Student: What is the target?

Tutor: A lipocalin-type protein from Equus, the horse genus, formally a lipocalin/cytosolic fatty-acid binding domain-containing protein. The site is mostly a face of beta strands, bordered by loops and a helix. The effects we discuss come from computation, as do the structures, and none is measured.

Student: Our binder is a nanobody, numbered sequentially along its chain, as is the target.

The target reads: MKILLLTLVLGVVCADQEPQSETDYSLTPGEWYTTSIASDDTEKIQENGPLRGYSRRIECISNCSTVAITFYQKINGECRKYIVVGTSTKDDIYKVDFLGENYFQFIFKSSDSLVIYGENVDDEGKVTLVTELLAKEHSVSEQDYQKFKELTEEKGIPAENIEDIINTDDCPN

The starting nanobody reads: QVQLVESGGGLVQAGGSLRLSCAASGFLSSAYVLAWYRQAPGKEREWVAAILTHFDITKYADSVKGRFTISRDNAKNTVYLQMNSLKPEDTAVYYCYVKALGEYWGQGTQVTVSA

Co-folded model of the target and the binder:
């Protein structure tokens, strides 16, 4: 019985049979740069948009039960630095306060990229959906970009709403 | 094409309860946001309650916290608003709202709370 279970696991695991899900990706802390963002409300992520964030760093505290996210918001060409602190709820969902309440998950990770899905609830109760593609090296592979598009559409955000923002990131390190 | 039909409004005494229903003509299980709004005479439409379906989180306006409960039944394609401890200030037309591939609004149902 033990040997049979080990044999099945090794055979299946070597074939990468573990299911991939939105909650199976662990956060990788470090320096992360936003390359692309998408939203169901494109005005919020266009130039001067309040949810157009330029990431710099994600830090874990207490085994990632708390995260600190450093990013810039750029308004009329001026970068404003924010550090927001969020706590994990059950199911690896994080909550942070920034222009209302935000709930988000890390839904994909590769060696060089990270995808975040989030929902912003403003003070009037309006909900905005956002996906973000983060990169270690200021760019991502075509494969990871196509994965970002797929995940964005899976969340119900049209791929035509993707903004490739890295070329507008002139904020300090 | 999604249609939303509210029901369950009416006249109720202060301190009473009402349950609003919003029947959808499909796609409720694919919605990202389910919500209720209300509009009192001469005022702007205001948010009351929402379900964030991806995270299964419910949220409420401060004016209704502890008194109102939003819920859904995907098998019946229906969103509910249970309104308890009603006040005259809750008098309004209540609108169902669904966000999926598009934004959809119901026609509204009148709730009147008498002193």
């Amino acid at each position: 019985m033990k040997i049979l279970l080990l044999t099945l696991v090794l055979g299946v695991v070597c074939a990468d049979q573990e299911p991939q899900s939105e909650t199976d990706y662990s956060l990788t802390p470090g320096e992360w740069y936003t390359t692309s963002i998408a939203s169901d409300d494109t005005e919020k992520i266009q130039e001067n948009g309040p949810l157009r964030g330029y990431s710099r760093r994600i830090e874990c505290i207490s085994n990632c039960s708390t995260v600190a996210i450093t990013f810039y918001q750029k308004i009329n060409g001026e970068c404003r630095k924010y550090i927001v602190v969020g706590t994990s709820t059950k199911d690896d969902i994080y909550k942070v306060d920034f222009l209302g309440e935000n709930y988000f998950q890390f839904i994909f990770k590769s060696s060089d990229s990270l995808v975040i899905y989030g929902e912003n609830v403003d003070d009037e109760g309006k909900v905005t959906l956002v996906t973000e593609l983060l990169a270690k090296e200021h760019s991502v592979s075509e494969q990871d970009y196509q994965k970002f598009k797929e995940l964005t559409e899976e969340k119900g955000i049209p791929a035509e709403n993707i903004e490739d923002i890295i070329n507008t990131d002139d904020c300090p390190n | 094409q999604v249609q939303l039909v509210e029901s369950g409004g009416g006249l109720v005494q202060a301190g009473g309860s009402l349950r609003l229903s919003c029947a959808a003509s499909g796609f409720l299980s694919s919605a990202y946001v389910l919500a209720w709004y209300r509009q009192a005479p001469g005022k702007e439409r205001e948010w009351v309650a929402a379900i964030l379906t991806h995270f299964d989180i419910t949220k409420y306006a401060d004016s209704v916290k502890g008194r109102f409960t939003i819920s859904r039944d995907n098998a019946k394609n229906t969103v509910y608003l249970q309104m308890n401890s009603l006040k005259p200030e809750d008098t309004a037309v209540y609108y169902c709202y669904v966000k999926a591939l598009g934004e959809y609004w119901g026609q509204g149902t009148q709730v009147t709370v008498s002193a």

Each round builds on the best design so far, the incumbent. The first puts arginine in place of Val33 in the binder's CDR1 loop, and tyrosine in place of Leu52 and leucine in place of Ile57 in CDR2. On the target, Val33 touches Val127, Leu52 touches Tyr103, Val121 and Val127, and Ile57 touches Tyr103. What's the verdict?

Tutor: Unfavorable: much weaker predicted binding, with no reliable docking. Added bulk and charge may crowd this hydrophobic patch, but the swaps can't be judged separately.

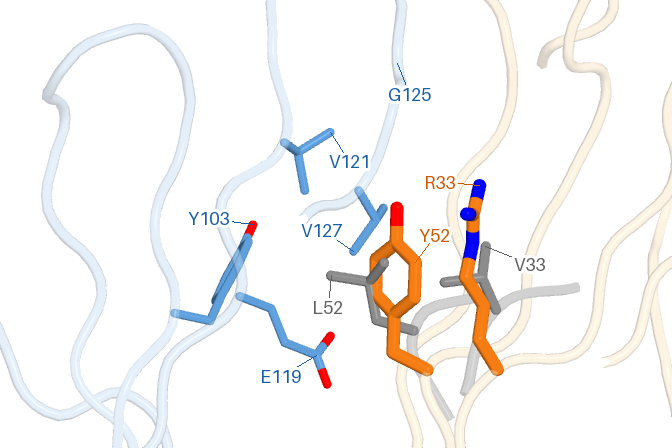
Tyrosine in place of Leu52 and arginine in place of Val33 near target Tyr103, Val121 and Val127, with old side chains gray, new ones orange and target residues blue. Throughout, dashed lines are the polar contacts of just the one model drawn; a bond that most other predictions lack is treated as absent in the text.

Student: Is tyrosine in place of Phe55 likely to hurt? That CDR2 ring rests against the target's Ile93, Tyr103, Phe104, Gln105, Tyr117 and Glu119.

Tutor: Yes, it likely hurts badly, and the complex becomes uncertain. Tyrosine adds only a hydroxyl, so I infer a snug pocket with little room for a polar tip.

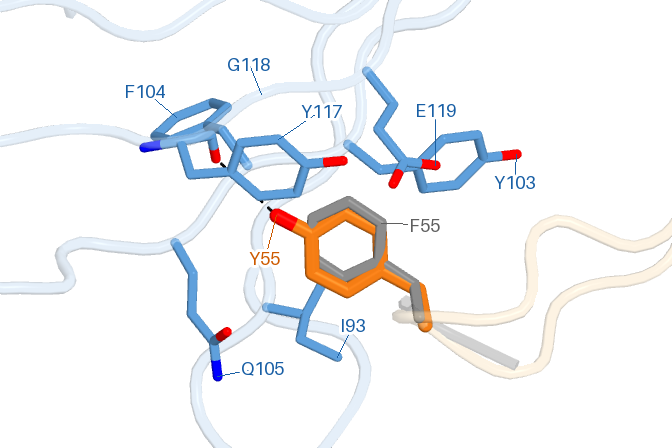
Tyrosine in place of Phe55, among target Ile93, Tyr103, Phe104 and Tyr117.

Student: Next come tryptophan in place of Tyr32, glycine in place of Phe55 and glutamate in place of Lys99. Tyr32 in CDR1 touches target Leu129, Lys155 and Gly156, Phe55 occupies its pocket, and Lys99 in CDR3 forms a salt bridge with target Asp40. Bad news?

Tutor: Yes, predicted binding suffers greatly, and no convincing arrangement emerges. Glycine would empty the pocket and glutamate could repel Asp40, though any of the swaps might contribute.

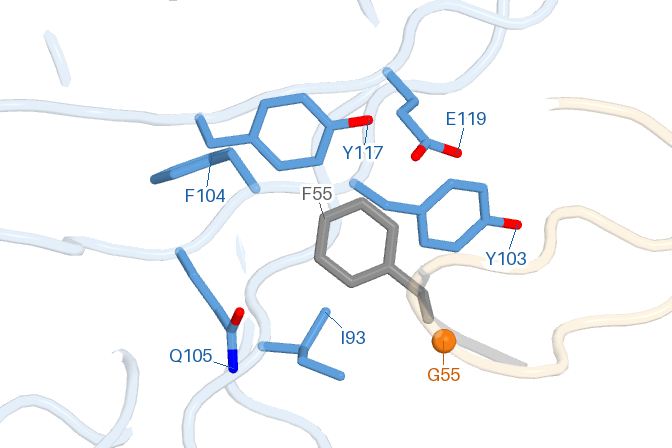
Glycine in place of Phe55, overlaid on the earlier design's pose, near target Ile93, Tyr103 and Tyr117.

Student: What about alanine in place of Leu34, arginine in place of Lys99 and arginine in place of Gly102? Lys99 pairs with target Asp40, while Leu34 in CDR1 and Gly102 in CDR3 make no steady target contact.

Tutor: Unfavorable: far weaker in the prediction, with no trustworthy placement. Arginine keeps the positive charge, so the contacts offer little explanation. Shrinking Leu34 might loosen the nanobody's own core.

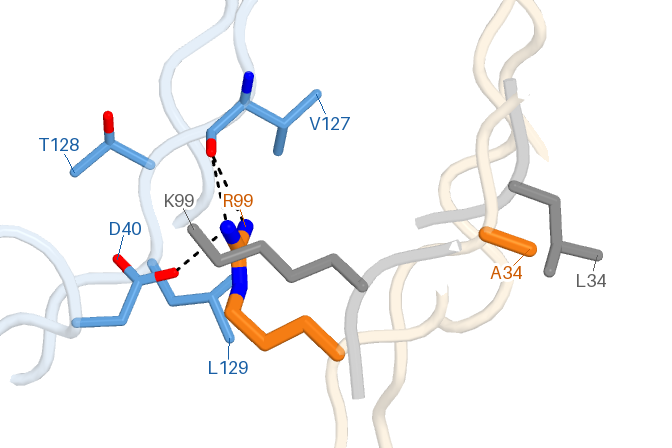
Arginine in place of Lys99 and alanine in place of Leu34, with target Asp40, Val127 and Leu129.

Student: Within CDR3, take glycine in place of Lys99, arginine in place of Ala100 and arginine in place of Gly102. Of these, only Lys99 touches the target, at Asp40. Would that hurt?

Tutor: Yes, it likely does. None of the new residues holds a target contact. The binder's Tyr32 gains a hydrogen bond to Asp40 but leaves Lys155 and Gly156. Losing the salt bridge plausibly costs something, and the arginines don't replace it.

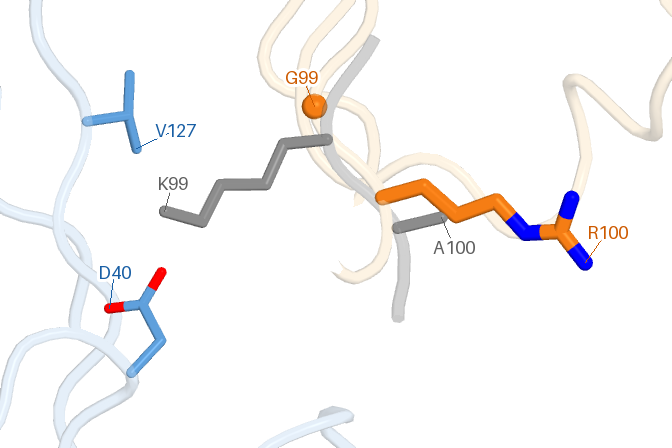
Glycine in place of Lys99 and arginine in place of Ala100, with target Asp40 and Val127.

Student: Is it bad news to put methionine in place of Val33, which touches target Val127, and glutamate in place of His54, a CDR2 residue against target Tyr117 and Lys155?

Tutor: Yes, computed binding drops sharply. Met33 still meets Val127, and Glu54 touches Tyr117 and even forms a salt bridge with Lys155, while the binder's Tyr32 loses Gly156. Perhaps glutamate sits poorly near the target's Glu119, or methionine fits badly. A new salt bridge guarantees nothing.

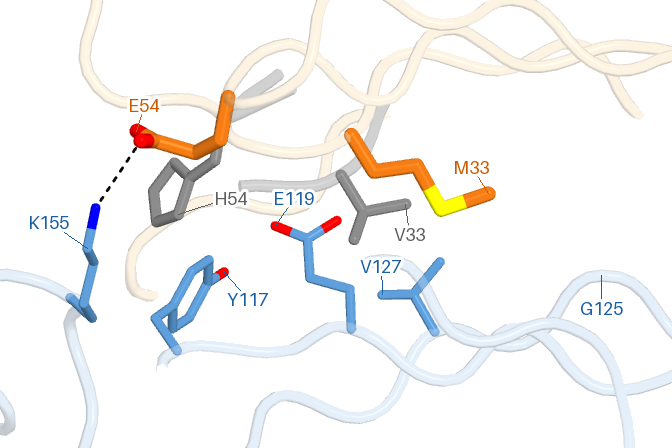
Glutamate in place of His54 and methionine in place of Val33, with target Tyr117, Glu119, Val127 and Lys155.

Student: What's the verdict on lysine in place of Phe55, the ring lying among target Ile93, Tyr103 and Tyr117?

Tutor: Unfavorable: much weaker predicted binding and no dependable pose. Although the target's Glu119 is nearby, a flexible charged chain probably can't replace a flat, nonpolar ring.

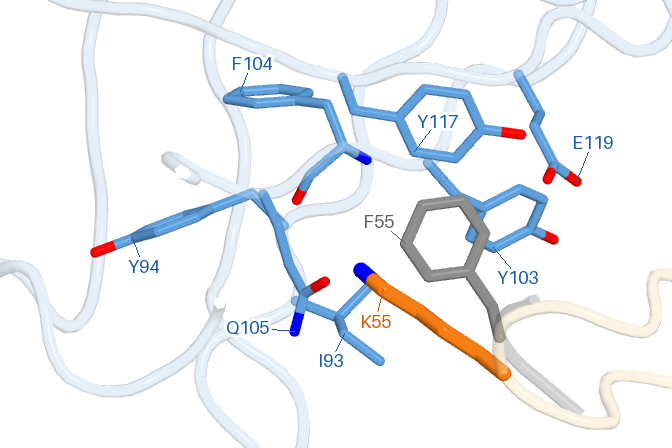
Lysine in place of Phe55, overlaid on the earlier design's pose, near target Tyr103, Tyr117 and Glu119.

Student: Would alanine in place of Phe55, in that same pocket, hurt the interaction?

Tutor: Yes, it likely hurts severely, again leaving the docking unresolved. A methyl group presumably leaves most of the pocket empty, so being nonpolar isn't enough.

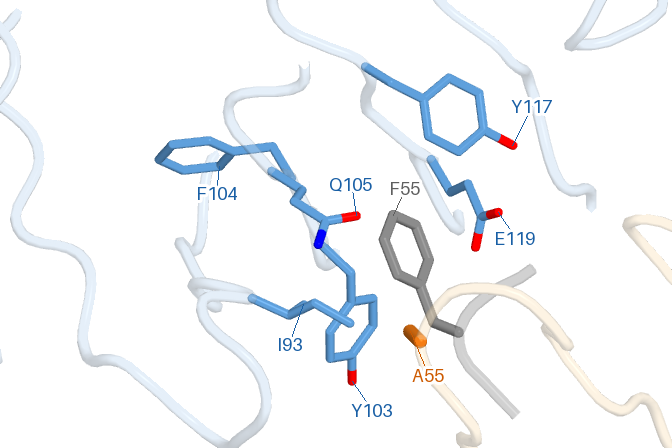
Alanine in place of Phe55, with target Ile93, Tyr103, Phe104 and Tyr117.

Student: Now glutamate in place of Tyr32 and tyrosine in place of Leu52. The first touches target Leu129, Lys155 and Gly156, the second Tyr103, Val121 and Val127. Bad news?

Tutor: Yes, predicted binding falls steeply, without a credible complex. Both designs carrying Tyr52 fare this way, hinting at crowding, but neither isolates it. A charge beside Leu129 could also be costly.

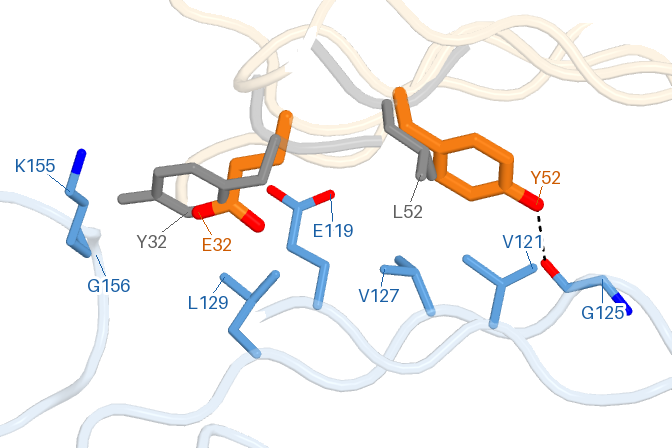
Tyrosine in place of Leu52 and glutamate in place of Tyr32, with target Val121, Val127, Leu129 and Lys155.

Student: How about alanine in place of Leu34, phenylalanine in place of Thr53 in CDR2, and arginine in place of Lys99? Only Lys99 has a steady target partner, Asp40.

Tutor: Unfavorable: weaker modelled binding. Arg99 keeps the salt bridge, Ala34 and Phe53 stay off the target, and the binder's Leu52 trades Val127 for Glu119. That shift suggests the swaps may disturb how the loops sit.

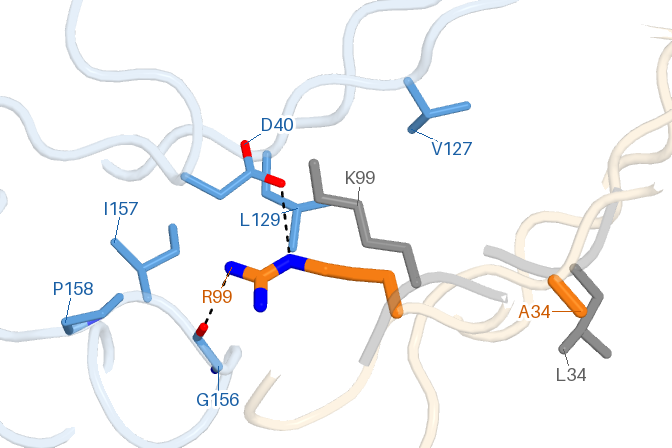
Arginine in place of Lys99 and alanine in place of Leu34, with target Asp40, Val127 and Leu129.

Student: Next are arginine in place of Lys59, methionine in place of Ala100 and glycine in place of Leu101. Lys59 in CDR2 forms a salt bridge with target Glu101 and touches Tyr103 and Val121; the CDR3 pair has no steady contact. Is that likely to hurt?

Tutor: No, it should actually help, and this becomes the incumbent. Arg59 keeps Glu101 and Tyr103 but loses Val121, while Met100 and Gly101 stay off the target. The contacts don't explain the gain; CDR3 may simply settle differently.

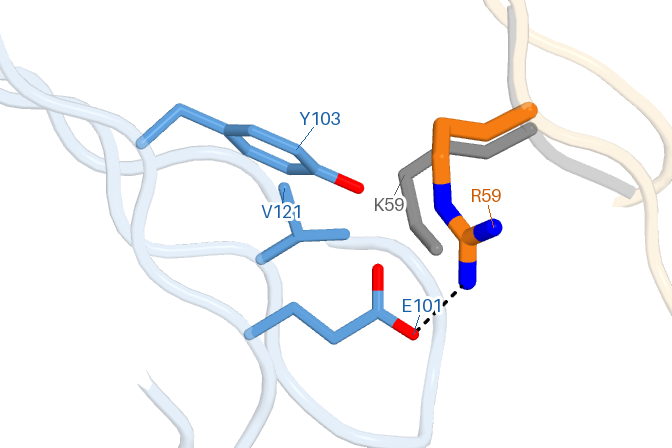
Arginine in place of Lys59, with target Glu101, Tyr103 and Val121.

Student: In this incumbent, His54 hydrogen-bonds to target Tyr117 and Glu119 and lies against Tyr117 and Lys155, while Arg59 pairs with Glu101 and touches Tyr103. Are isoleucine in place of His54 and asparagine in place of Arg59 bad news?

Tutor: Yes, predicted binding suffers heavily. Ile54 retains only Tyr117, and Asn59 just grazes Glu101 and Val121. The binder's Tyr32 gains a hydrogen bond to the Lys155 backbone, which apparently can't offset losing the salt bridge and histidine's hydrogen bonds together.

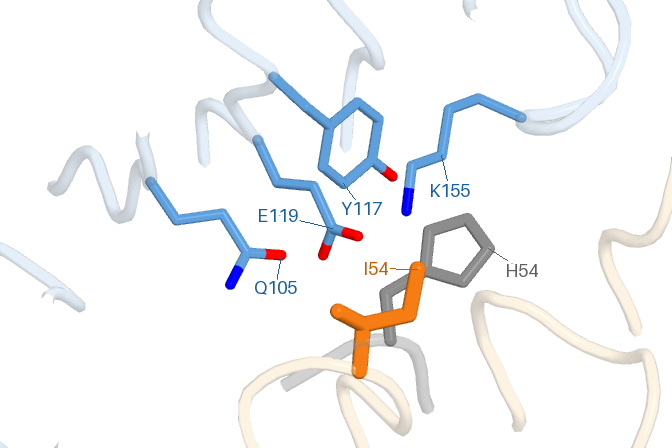
Isoleucine in place of His54, with target Gln105, Tyr117, Glu119 and Lys155.

Student: What's the verdict on phenylalanine in place of Tyr32, valine in place of Thr53 and lysine in place of Arg59? Tyr32 touches target Leu129, Lys155 and Gly156, Thr53 nothing steadily, and Arg59 Glu101 and Tyr103.

Tutor: Favorable: stronger predicted binding, so all three carry forward. Phe32 keeps the same partners, Val53 stays off the target, and Lys59 holds the Glu101 bridge while trading Tyr103 for Val121. The binder's His54 gains a hydrogen bond to Lys155, and its Lys99 reaches Leu129. The loops may seat better, though no single swap earns the credit.

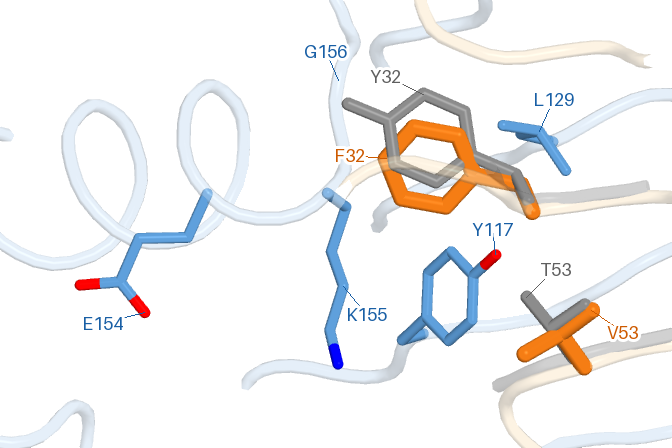
Phenylalanine in place of Tyr32 and valine in place of Thr53, with target Tyr117, Leu129, Lys155 and Gly156.

Student: His54 now hydrogen-bonds to target Gln105 and Lys155 and rests on Tyr117. Would tyrosine in place of His54 hurt?

Tutor: No, it should help, giving a new incumbent. Tyr54 keeps the hydrogen bond to Gln105, drops the one to Lys155, and lies against Gln105, Tyr117 and Lys155. This swap stands alone, and I infer that a larger ring with a polar tip covers the spot better.

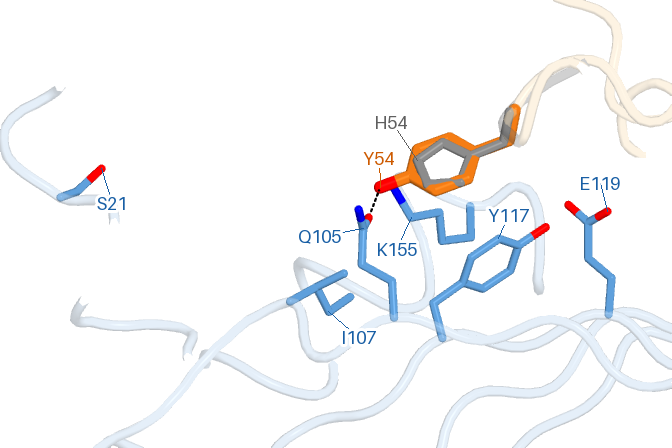
Tyrosine in place of His54, with target Gln105, Tyr117 and Lys155.

Student: Is leucine in place of Phe55 bad news? The ring currently touches target Ile93, Tyr103, Phe104, Tyr117 and Glu119.

Tutor: Yes, computed binding is far weaker. Leu55 keeps those partners except Phe104, and the binder's Lys99 loses its packing against Asp40. Gains elsewhere don't compensate: Tyr54 hydrogen-bonds to target Lys155, the Asp56 backbone to target Lys90, and Lys59 touches target Tyr103. The pocket seems to need phenylalanine's shape as well as its hydrophobicity.

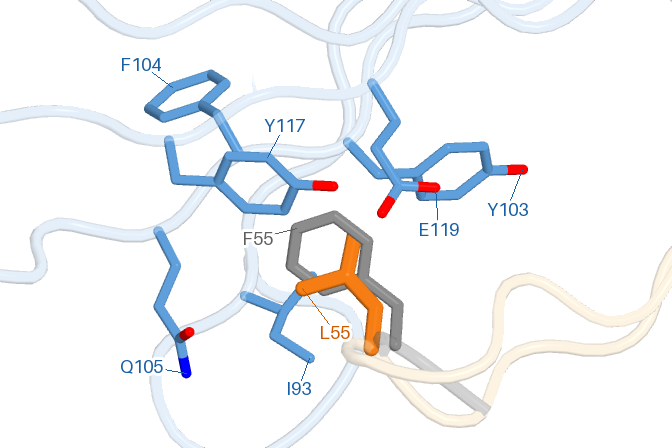
Leucine in place of Phe55, with target Ile93, Tyr103, Phe104 and Tyr117.

Student: In CDR1, consider alanine in place of Ser29, which has no steady contact, and alanine in place of Phe32, which touches target Leu129, Lys155 and Gly156. Your verdict?

Tutor: Favorable: stronger predicted binding, and both join the incumbent. Ala32 touches only Leu129, and Ala29 stays off the target. Lost contacts don't explain a gain, but the ring is evidently dispensable here, and the loop may sit more easily.

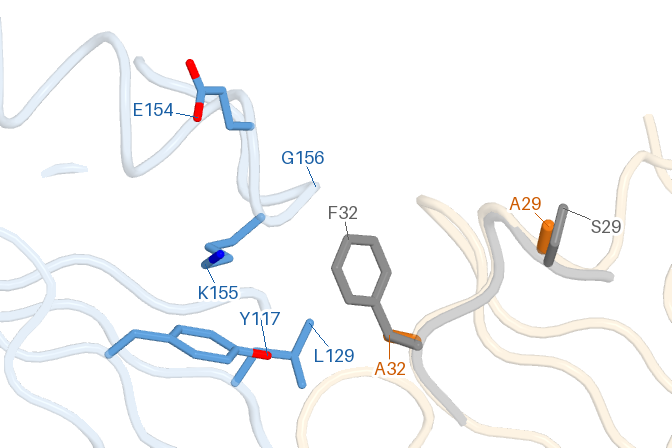
Alanine in place of Phe32 and alanine in place of Ser29, with target Leu129, Lys155 and Gly156.

Student: Would proline in place of Ala32, isoleucine in place of Leu52 and tyrosine in place of Phe55 hurt? On the target, Ala32 touches Leu129, Leu52 touches Tyr103, Val121 and Val127, and Phe55 fills its pocket.

Tutor: Yes, they likely hurt greatly, with no reliable docking. Tyr55 alone has that effect in the starting design, so it may suffice here, leaving proline and isoleucine unjudged.

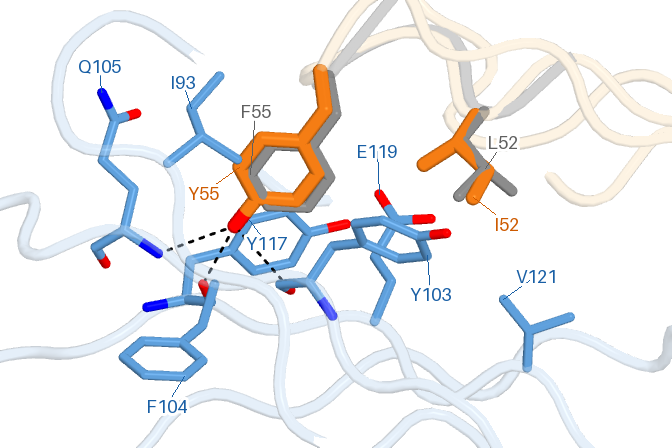
Tyrosine in place of Phe55 and isoleucine in place of Leu52, with target Ile93, Tyr103, Tyr117 and Val121.

Student: Which design is best overall?

Tutor: The one from round sixteen, predicted to bind far better than the start, with a confidently modelled interface. It carries Ala29, Ala32, Val53, Tyr54, Met100 and Gly101, with lysine restored at 59.

Its sequence is: QVQLVESGGGLVQAGGSLRLSCAASGFLASAAVLAWYRQAPGKEREWVAAILVYFDITKYADSVKGRFTISRDNAKNTVYLQMNSLKPEDTAVYYCYVKMGGEYWGQGTQVTVSA

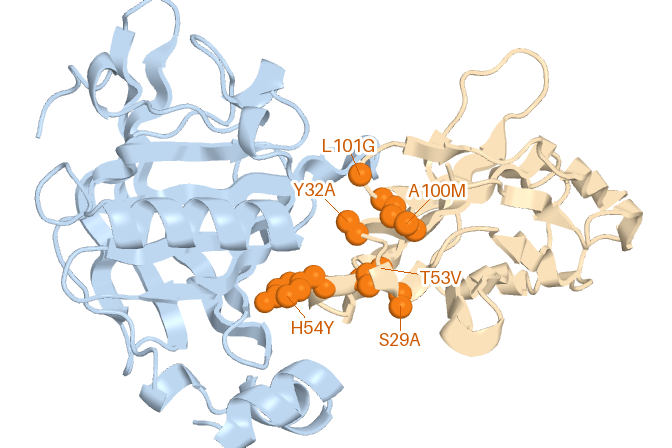
The whole final complex, with the target pale blue, the binder pale orange and side chains that differ from the start as orange spheres.

Student: So what does this target want from a binder?

Tutor: The predictions favor phenylalanine at binder position 55, among target Ile93, Tyr103, Phe104 and Tyr117, and tyrosine at 54, against Gln105, Tyr117 and Lys155. They favor positive charges at 59 and 99, facing target Glu101 and Asp40. The binder's Val33, Leu52 and Ile57 cover the hydrophobic patch of Tyr103, Val121 and Val127, and its unaltered framework Trp47 rests on Glu124 and Gly125. Position 32 can be small beside target Leu129.

Above all, they argue against replacing Phe55, even with a close relative. More tentatively, since those swaps come in groups, avoid extra bulk at 33 and 52, glutamate or isoleucine at 54, shrinking Leu34, and giving up either salt bridge.